This site on phosphoribosylglycinamide formyltransferase from Megamonas posed a problem of mixed chemistry. Its largely helical surface interleaved acidic and basic side chains with hydrophobic ones, so an antibody Fv had to accommodate both charges while finding nonpolar surface to cover. All structures and binding changes described here came from computation, not from experiment.

Target sequence: MESVKDIKKVIIDICYQEGITRRDLIAVYNKKYNKNLLEQTFTKTLSNNNIKFNMLVDLLDSIGYTIDIRKKL

Starting Fv: VH: EVQLVQSGAEVKKPGESLKISCKGSGYTLTQYSIGWVRQMPGKGLEWMGFINPEKSRTNYAPSFQGQVTISADKSISTAYLQWSSLKASDTAMYYCARLFLFSDDENQRSWGQGTLVTVSS VL: DIQMTQSPSSLSASVGDRVTITCRASQSIVDDVAWYQQKPGKAPKLLIYAADILVSGVPSRFSGSGSGTDFTLTISSLQPEDFATYYCQQVYSRPKTFGQGTKVEIK

Folding the sequences together gives this model.
């Protein structure tokens, strides 16, 4: 993740890389974590930069991604 | 500088096979999905499909399913678009494009230069 | 498949004009719209994604708006280098689809 301030861009880029839509990501997340996240809610959350870190971790985990925290060089 | 370099223009006859290439320069292609876009002469852009080389996953737009093969060779950072039997209607410009935008301000250069394919008797 | 209908198909404008190009989706795509610029003989260039997010390095005279089915690309003050064809693209569902394009000619 190159910029925390641009989480919407990061999510869109990962979806492009995986060949999935944001709808697909939501579906996989909902199934894995037994959630009922709606498309419009998710879109609003991203656009408002309101995603909680634990939710981001779970979304990324659902498609095989992890977050690495490293000290700057 | 990240670049996608496509193979040169092709002139073919109907029924011939063809494989065109898209090679990543200055980075490892296996980190990025590559999409293919067709533009017939004087027409707009058409999404054909993509490959995720890392996962060996492809996806085709329905009108291109079974009409072309999208593939990649990770060892040489190259993606391919292939026809087993060309038709005159395959005459077009074909672009490859990197789909992943993690690296920042210069992703404007994420498209290849295009390969013109001409299929005529 | 989701159809994207652009209008107008072409326009002529003077340097300094405000230019508006619209794109209508055949169903709601929320904000999953990208806008591309293509100059003659060149590959397309991404300008805007997610309906209104400007790609870094793209001039601020370009802006996008819309949600649901109706989307707009605006050039606030047309420059000579903006002569091009513009495409919208939906990335809401597969297959991704482009609009038919809008050719912008400078008077």
């Amino acid at each position: 993740m190159e910029s925390v301030k641009d989480i919407k861009k990061v999510i869109i880029d990962i979806c492009y890389q995986e060949g999935i839509t944001r709808r697909d990501l939501i579906a996989v997340y909902n199934k894995k974590y037994n959630k009922n996240l709606l498309e419009q809610t998710f879109t609003k959350t991203l656009s408002n930069n309101n995603i909680k870190f634990n939710m981001l971790v779970d979304l990324l985990d659902s498609i095989g991604y992890t977050i690495d925290i490293r000290k700057k060089l | 500088e990240v670049q996608l370099v496509q193979s040169g223009a092709e002139v073919k006859k109907p029924g011939e096979s063809l494989k065109i290439s898209c090679k990543g320069s200055g980075y490892t292609l296996t980190q990025y999905s590559i999409g293919w876009v067709r533009q017939m002469p004087g027409k707009g852009l058409e999404w054909m499909g993509f490959i995720n080389p890392e996962k060996s996953r492809t996806n085709y737009a329905p009108s291109f399913q079974g009409q072309v093969t999208i593939s990649a060779d990770k060892s040489i950072s190259t993606a391919y678009l292939q026809w087993s039997s060309l038709k005159a209607s395959d005459t077009a410009m074909y672009y490859c494009a990197r789909l992943f935008l993690f690296s920042d301000d210069e992703n404007q250069r994420s498209w290849g230069q295009g390969t013109l394919v001409t299929v005529s008797s | 498949d989701i159809q994207m209908t652009q209008s107008p198909s072409s326009l002529s404008a003077s340097v300094g004009d405000r230019v508006t190009i619209t794109c209508r989706a055949s169903q709601s795509i929320v904000d999953d719209v990208a806008w591309y610029q293509q100059k003659p003989g060149k590959a397309p260039k991404l300008l805007i994604y997610a309906a209104d997010i400007l790609v870094s390095g793209v001039p601020s005279r370009f802006s996008g708006s819309g949600s649901g089915t109706d989307f707009t690309l605006t050039i606030s003050s047309l420059q000579p280098e903006d002569f091009a064809t513009y495409y919208c693209q939906q990335v809401y569902s597969r297959p991704k689809t482009f609009g038919q394009g809008t050719k912008v000619e400078i008077k």

Numbering runs sequentially along each chain, not by an antibody scheme. Binder residues carry VH or VL, and residues without a prefix belong to the target. Each variant was built on and compared with the template, the best design up to that point.

## Variant 1

VL Asp32Asn + VL Ala50Ile was predicted to loosen the hold on the target. In the template, VL Asp32 in CDR-L1 formed a salt bridge with Arg22, while VL Ala50 in CDR-L2 grazed Lys8 and Ile12. The variant could not be placed reliably, so lost charge and added bulk were only possible explanations.

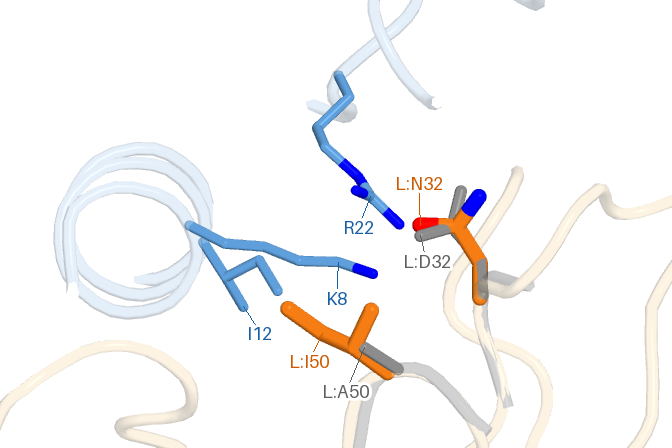
VL Asp32Asn + VL Ala50Ile laid onto the template's pose near Lys8, Ile12 and Arg22, with old side chains gray, new ones orange and target residues blue. Dashes in these pictures mark polar contacts in a single prediction; the description keeps to bonds found in a majority of the models.

## Variant 2

The model estimated that VH Ser33Leu + VL Ser93Phe diminished binding. VH Ser33 in CDR-H1 had packed against and hydrogen-bonded with Gln17, while VL Ser93 in CDR-L3 had brushed Thr21 and Arg23. The new pose was uncertain, but either large hydrophobic side chain may have crowded its polar surroundings.

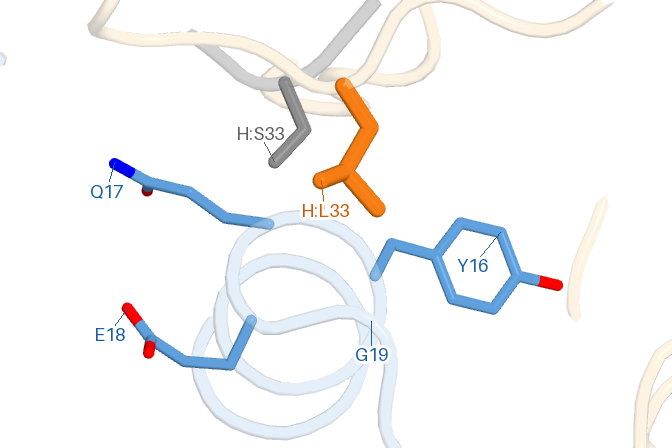
VH Ser33Leu with Tyr16, Gln17, Glu18 and Gly19.

## Variant 3

The VH Phe50Arg + VH Leu99Ile change seemed to hurt predicted binding. VH Phe50 in CDR-H2 had rested on Gly19, and VH Leu99 in CDR-H3 on Tyr16. Glycine leaves backbone exposed, which a flat ring plausibly covered better than a charged chain, though no dependable pose emerged to check this.

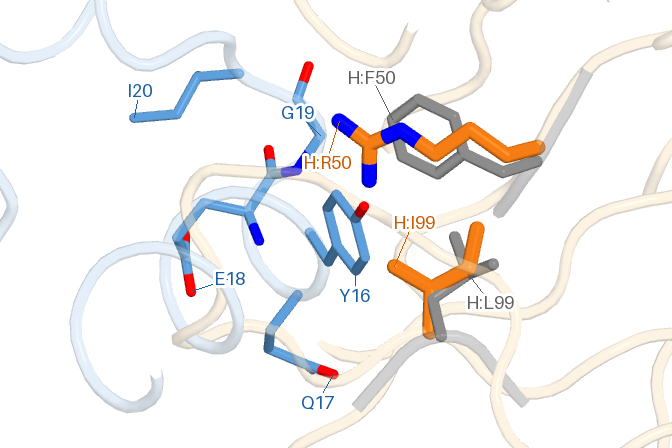
VH Phe50Arg + VH Leu99Ile laid onto the template's pose along Tyr16 to Ile20.

## Variant 4

Against the template, VH Asp104His + VL Asp31His was predicted to bind worse. VH Asp104 had sat near the like-charged Glu2, whereas VL Asp31 had formed salt bridges with both Lys8 and Arg22. The variant's geometry was unresolved, but losing those bridges may have outweighed any relief from repulsion.

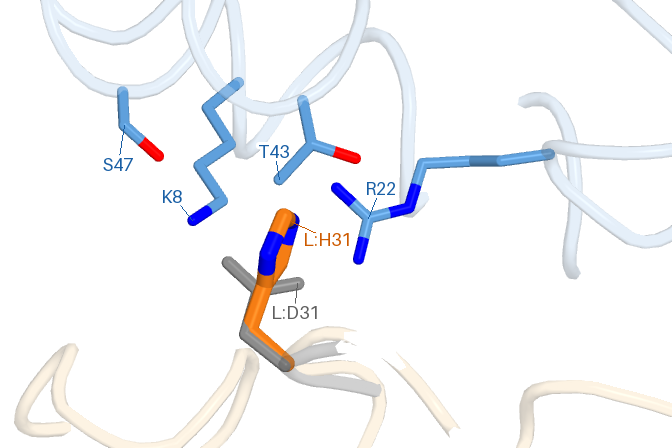
VL Asp31His laid onto the template's pose near Lys8, Arg22, Thr43 and Ser47.

## Variant 5

VH Phe50Tyr + VH Leu101His was computed to be unfavorable for binding. Both substitutions added polarity, one over Gly19 and the other where VH Leu101 had lightly touched Asp13. Burying polar groups without partners can be costly, although the pose was too doubtful to show whether that happened.

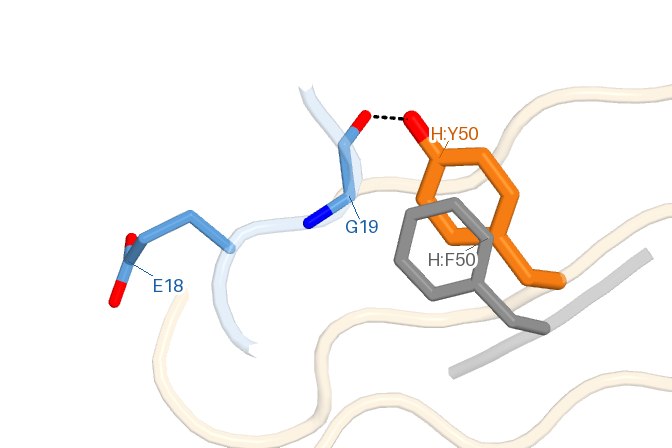
VH Phe50Tyr with Glu18 and Gly19.

## Variant 6

VH Leu99Ile + VL Ile53Thr left the modelled hold looser. The first moved a branch point closer to the backbone beside Tyr16, and the second shortened a CDR-L2 side chain that had packed against Lys8. No trustworthy pose resulted. VH Leu99Ile had now appeared in two weaker pairs, which cast suspicion on it without isolating its effect.

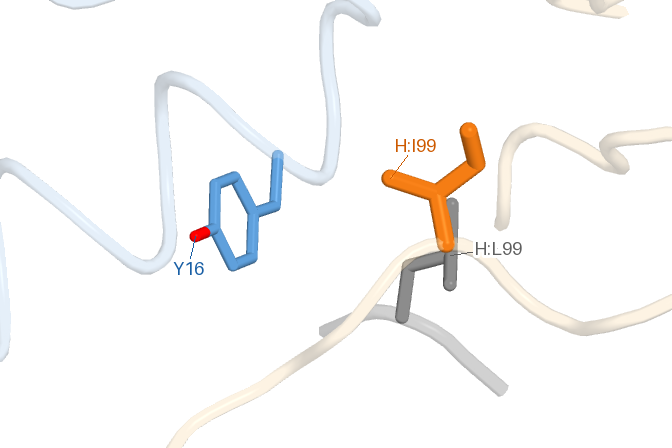
VH Leu99Ile with Tyr16.

## Variant 7

The model estimated that VH Phe100Ile + VL Ser93Asp hardly changed binding. VL Asp93 gained a salt bridge with Arg23, but VH Ile100 only skimmed Asp13, where the ring had packed, and VH Ser33 stopped packing against Gln17. Gains and losses may have cancelled, and the template was kept.

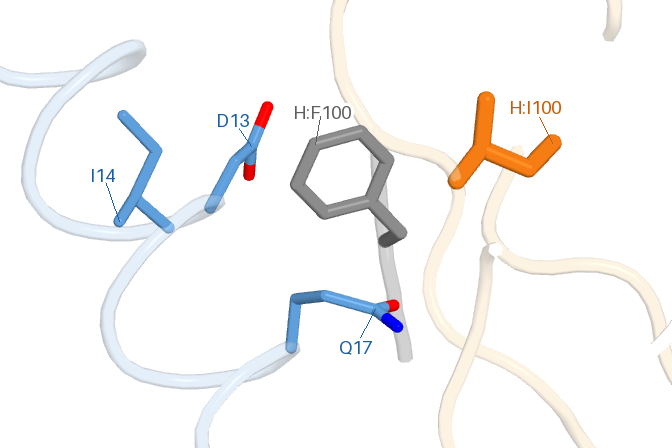
VH Phe100Ile with Asp13, Ile14 and Gln17.

## Variant 8

The VH Gln31His + VH Leu101Tyr change seemed to do little to predicted binding, so it was not adopted. VH Gln31 had made a backbone hydrogen bond to Gln17, which another side chain could in principle preserve, and VH Leu101 had been marginal at Asp13. An uncertain pose left the tie unexplained.

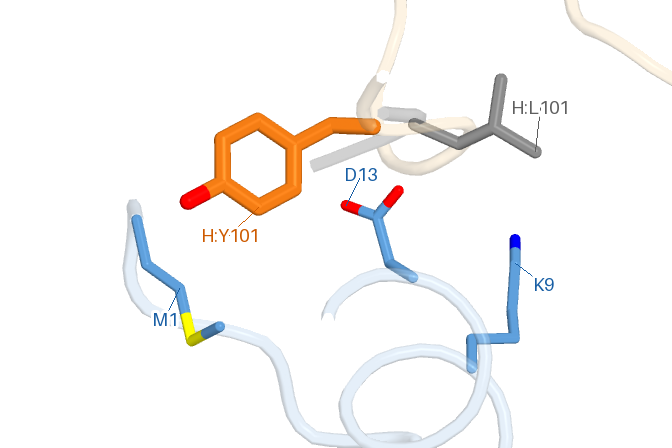
VH Leu101Tyr with Met1, Lys9 and Asp13.

## Variant 9

Compared with the template, VL Asp32Pro + VL Tyr49Arg was expected to bind worse. The framework residue VL Tyr49 had packed against Lys9 and Ile12, so arginine risked repulsion from the lysine. Proline could constrain CDR-L1 while offering Arg22 no polar side chain. Without a credible pose, both remained inferences.

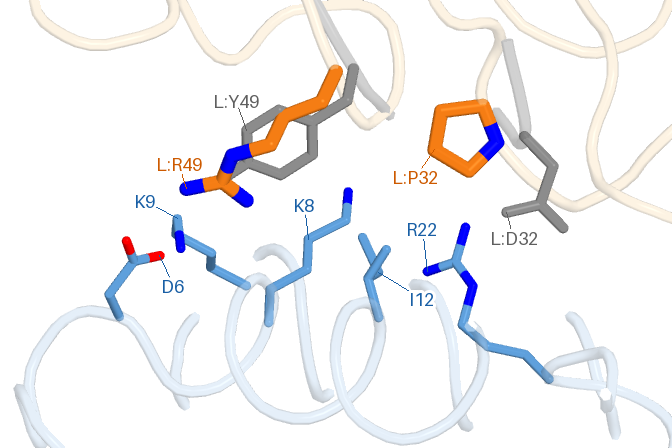
VL Asp32Pro + VL Tyr49Arg laid onto the template's pose near Lys9, Ile12 and Arg22.

## Variant 10

VH Ser33Ala + VL Asp32Ser was predicted to be favorable for binding and became the template. VH Ala33 still packed against Gln17 but lost serine's hydrogen bonds, and VL Ser32 held Arg22 by a hydrogen bond instead of a salt bridge. These contacts did not explain the gain, but suggested that neither the VH hydroxyl nor the VL charge was indispensable.

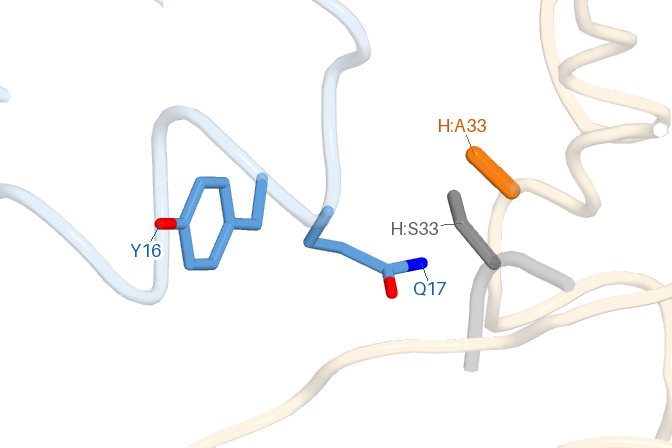
VH Ser33Ala with Tyr16 and Gln17.

## Variant 11

VH Tyr32Arg + VL Ser93Gly left the predicted hold about as it was, and the template stayed. VH Arg32 only grazed Gln17, against which the tyrosine had packed, while VL Gly93 kept a faint contact with Thr21 but none with Arg23. Those contacts apparently contributed little in this setting.

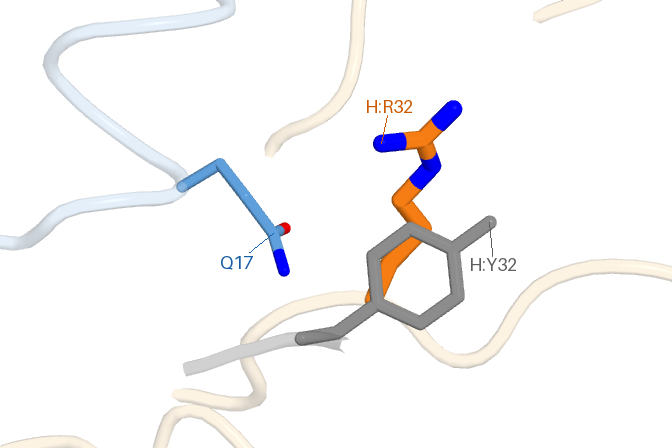
VH Tyr32Arg with Gln17.

## Variant 12

The model estimated that VH Phe100Trp + VL Ala50Arg greatly diminished binding. Tryptophan enlarged the ring that had packed against Asp13, and arginine put a long cation where alanine had just reached Lys8 and Ile12. Crowding or repulsion was plausible, though the model could not settle on a pose.

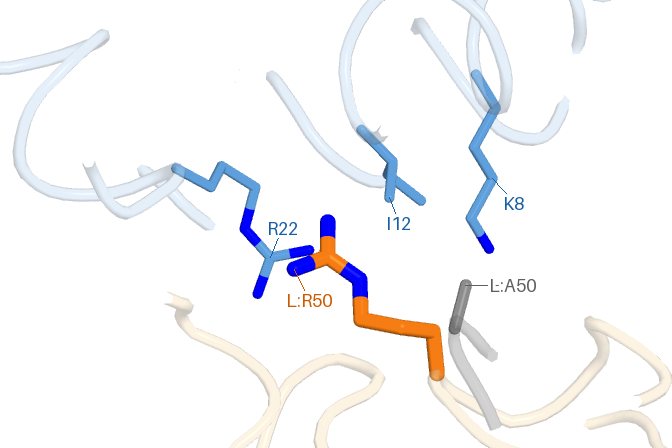
VL Ala50Arg with Lys8, Ile12 and Arg22.

## Variant 13

The VL Val91Met + VL Arg94Leu change seemed to hurt predicted binding badly. In CDR-L3, VL Val91 had packed against Tyr16 and VL Arg94 had formed a salt bridge with Asp24. Leucine could not supply that charge, and methionine may have fitted poorly, but the new arrangement was undetermined.

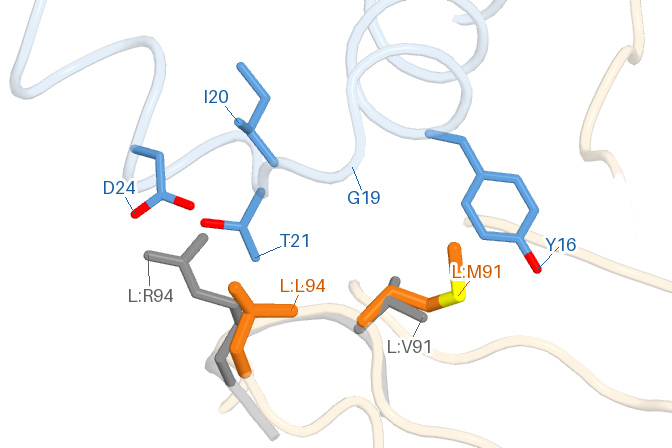
VL Val91Met + VL Arg94Leu with Tyr16, Gly19, Thr21 and Asp24.

## Variant 14

Against the template, VH Lys55Arg + VH Phe102Leu was predicted to bind better, and both were carried forward. VH Arg55 in CDR-H2 kept the salt bridge with Glu18, packed against it and added a hydrogen bond to Tyr65, as a broad guanidinium group can. VH Leu102 gave up packing on Met1 and a backbone hydrogen bond to Asp13, but packed along Lys9, Val10 and Asp13, perhaps following the helix more closely. A backbone hydrogen bond to Gln17 also passed from VH Gln31 to VH Leu99.

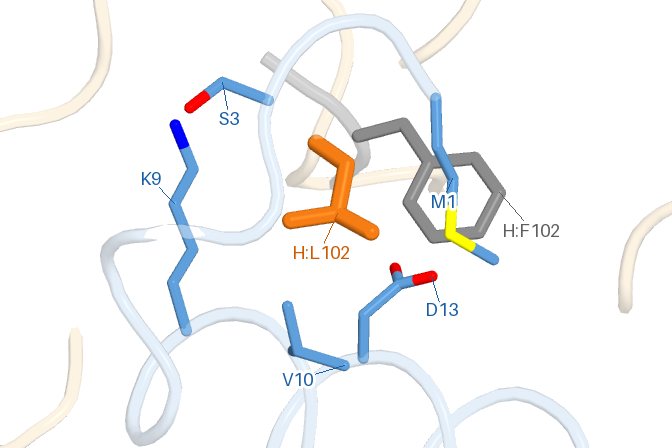
VH Phe102Leu with Met1, Lys9, Val10 and Asp13.

## Variant 15

VH Tyr32Asp + VH Phe100Ala was computed to be strongly unfavorable for binding. It removed rings that had packed against Gln17 and Asp13, respectively, and gave no reliable pose. Arginine and isoleucine had been tolerated at these respective positions, so lost bulk or a new negative charge near Glu18 seemed likelier causes than lost aromaticity.

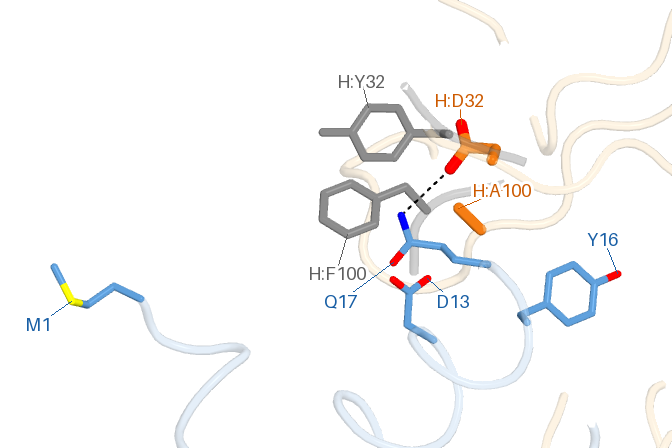
VH Tyr32Asp + VH Phe100Ala with Asp13, Tyr16 and Gln17.

## Variant 16

VH Arg57Trp + VL Ile53Tyr tightened the modelled hold and became the template. VH Trp57 traded arginine's salt bridge and hydrogen bond with Glu18 for packing against Ile20. VL Ile53 had by then scarcely reached Lys8, whereas tyrosine packed against Lys9 and Ile12 and hydrogen-bonded to Asp6.

Nearby, VH Ala33 shifted its packing from Gln17 to Glu18 and gained a backbone-to-backbone hydrogen bond with Gln17. VH Asn52 switched its hydrogen bond from the backbone of Gln17 to that of Glu18, and VH Leu99 lost its bond to Gln17. Broader packing plausibly outweighed the losses, though neither ring could be credited alone.

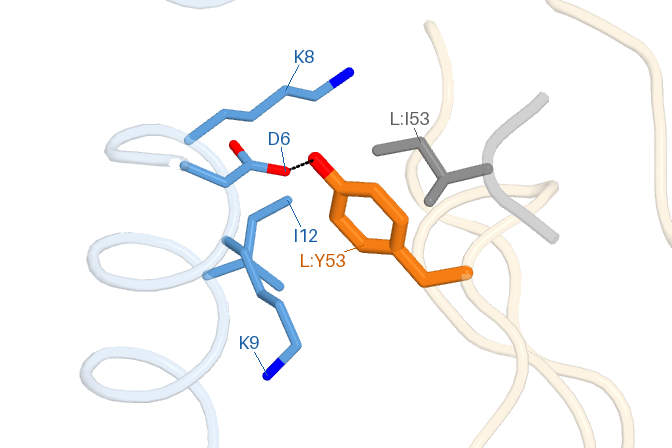
VL Ile53Tyr with Asp6, Lys8, Lys9 and Ile12.

## Variant 17

The model estimated that VL Val30Tyr + VL Ser32Asp boosted binding, and both were kept. VL Val30 had only brushed Glu39 and Thr43, while the longer tyrosine packed against Thr43. VL Asp32 restored the original salt bridge with Arg22. Since serine and aspartate had each entered in an improved pair, their relative merit remained open.

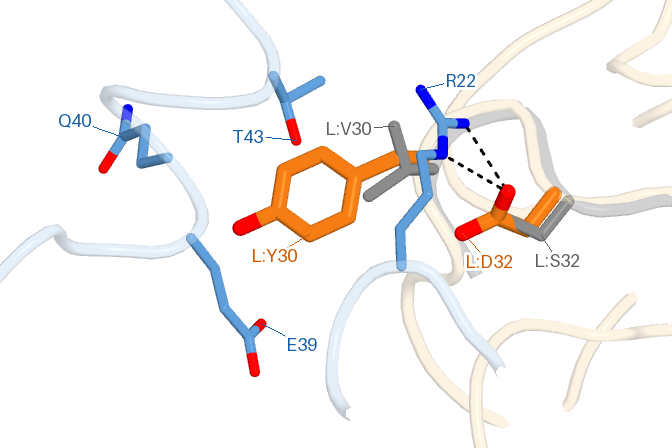
VL Val30Tyr + VL Ser32Asp with Arg22, Glu39, Gln40 and Thr43.

## What the predictions favored

Variant 17 was the best overall, with a confidently modelled interface and far better predicted binding than the start. It carried VH Ser33Ala + VH Lys55Arg + VH Arg57Trp + VH Phe102Leu + VL Val30Tyr + VL Ile53Tyr.

Final Fv: VH: EVQLVQSGAEVKKPGESLKISCKGSGYTLTQYAIGWVRQMPGKGLEWMGFINPERSWTNYAPSFQGQVTISADKSISTAYLQWSSLKASDTAMYYCARLFLLSDDENQRSWGQGTLVTVSS VL: DIQMTQSPSSLSASVGDRVTITCRASQSIYDDVAWYQQKPGKAPKLLIYAADYLVSGVPSRFSGSGSGTDFTLTISSLQPEDFATYYCQQVYSRPKTFGQGTKVEIK

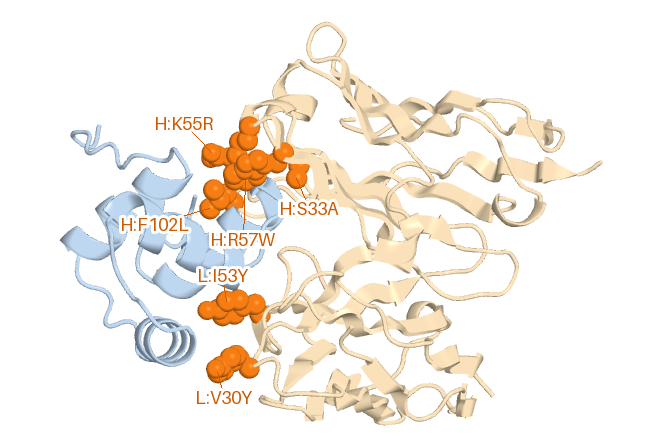
The final complex, with the target pale blue, the binder pale orange and side chains that differ from the start as orange spheres.

With every substitution tested in a pair, the lessons for single positions were inferences. The predictions favored nonpolar packing along the target's Val10 to Gly19 stretch, from leucines at VH 99, 101 and 102, phenylalanines at VH 50 and 100, and VL Val91, with a small residue at VH 33. Around that core they favored VH Trp57 on Ile20, and tyrosines at VL 49 and 53 by Lys9, VL 30 on Thr43 and VL 92 by Arg23 and Glu39.

Complementary charges completed the interface: VL Asp31 for Lys8 and Arg22, aspartate or serine at VL 32 for Arg22, VL Arg94 for Asp24 and VH Arg55 for Glu18. The predictions argued against bulk at VH 33 or VL 50, new cations beside Lys8 and Lys9, polar replacements for VH Phe50, isoleucine at VH 99, drastic size changes at VH 100, and removing the charge at VL 31 or VL 94.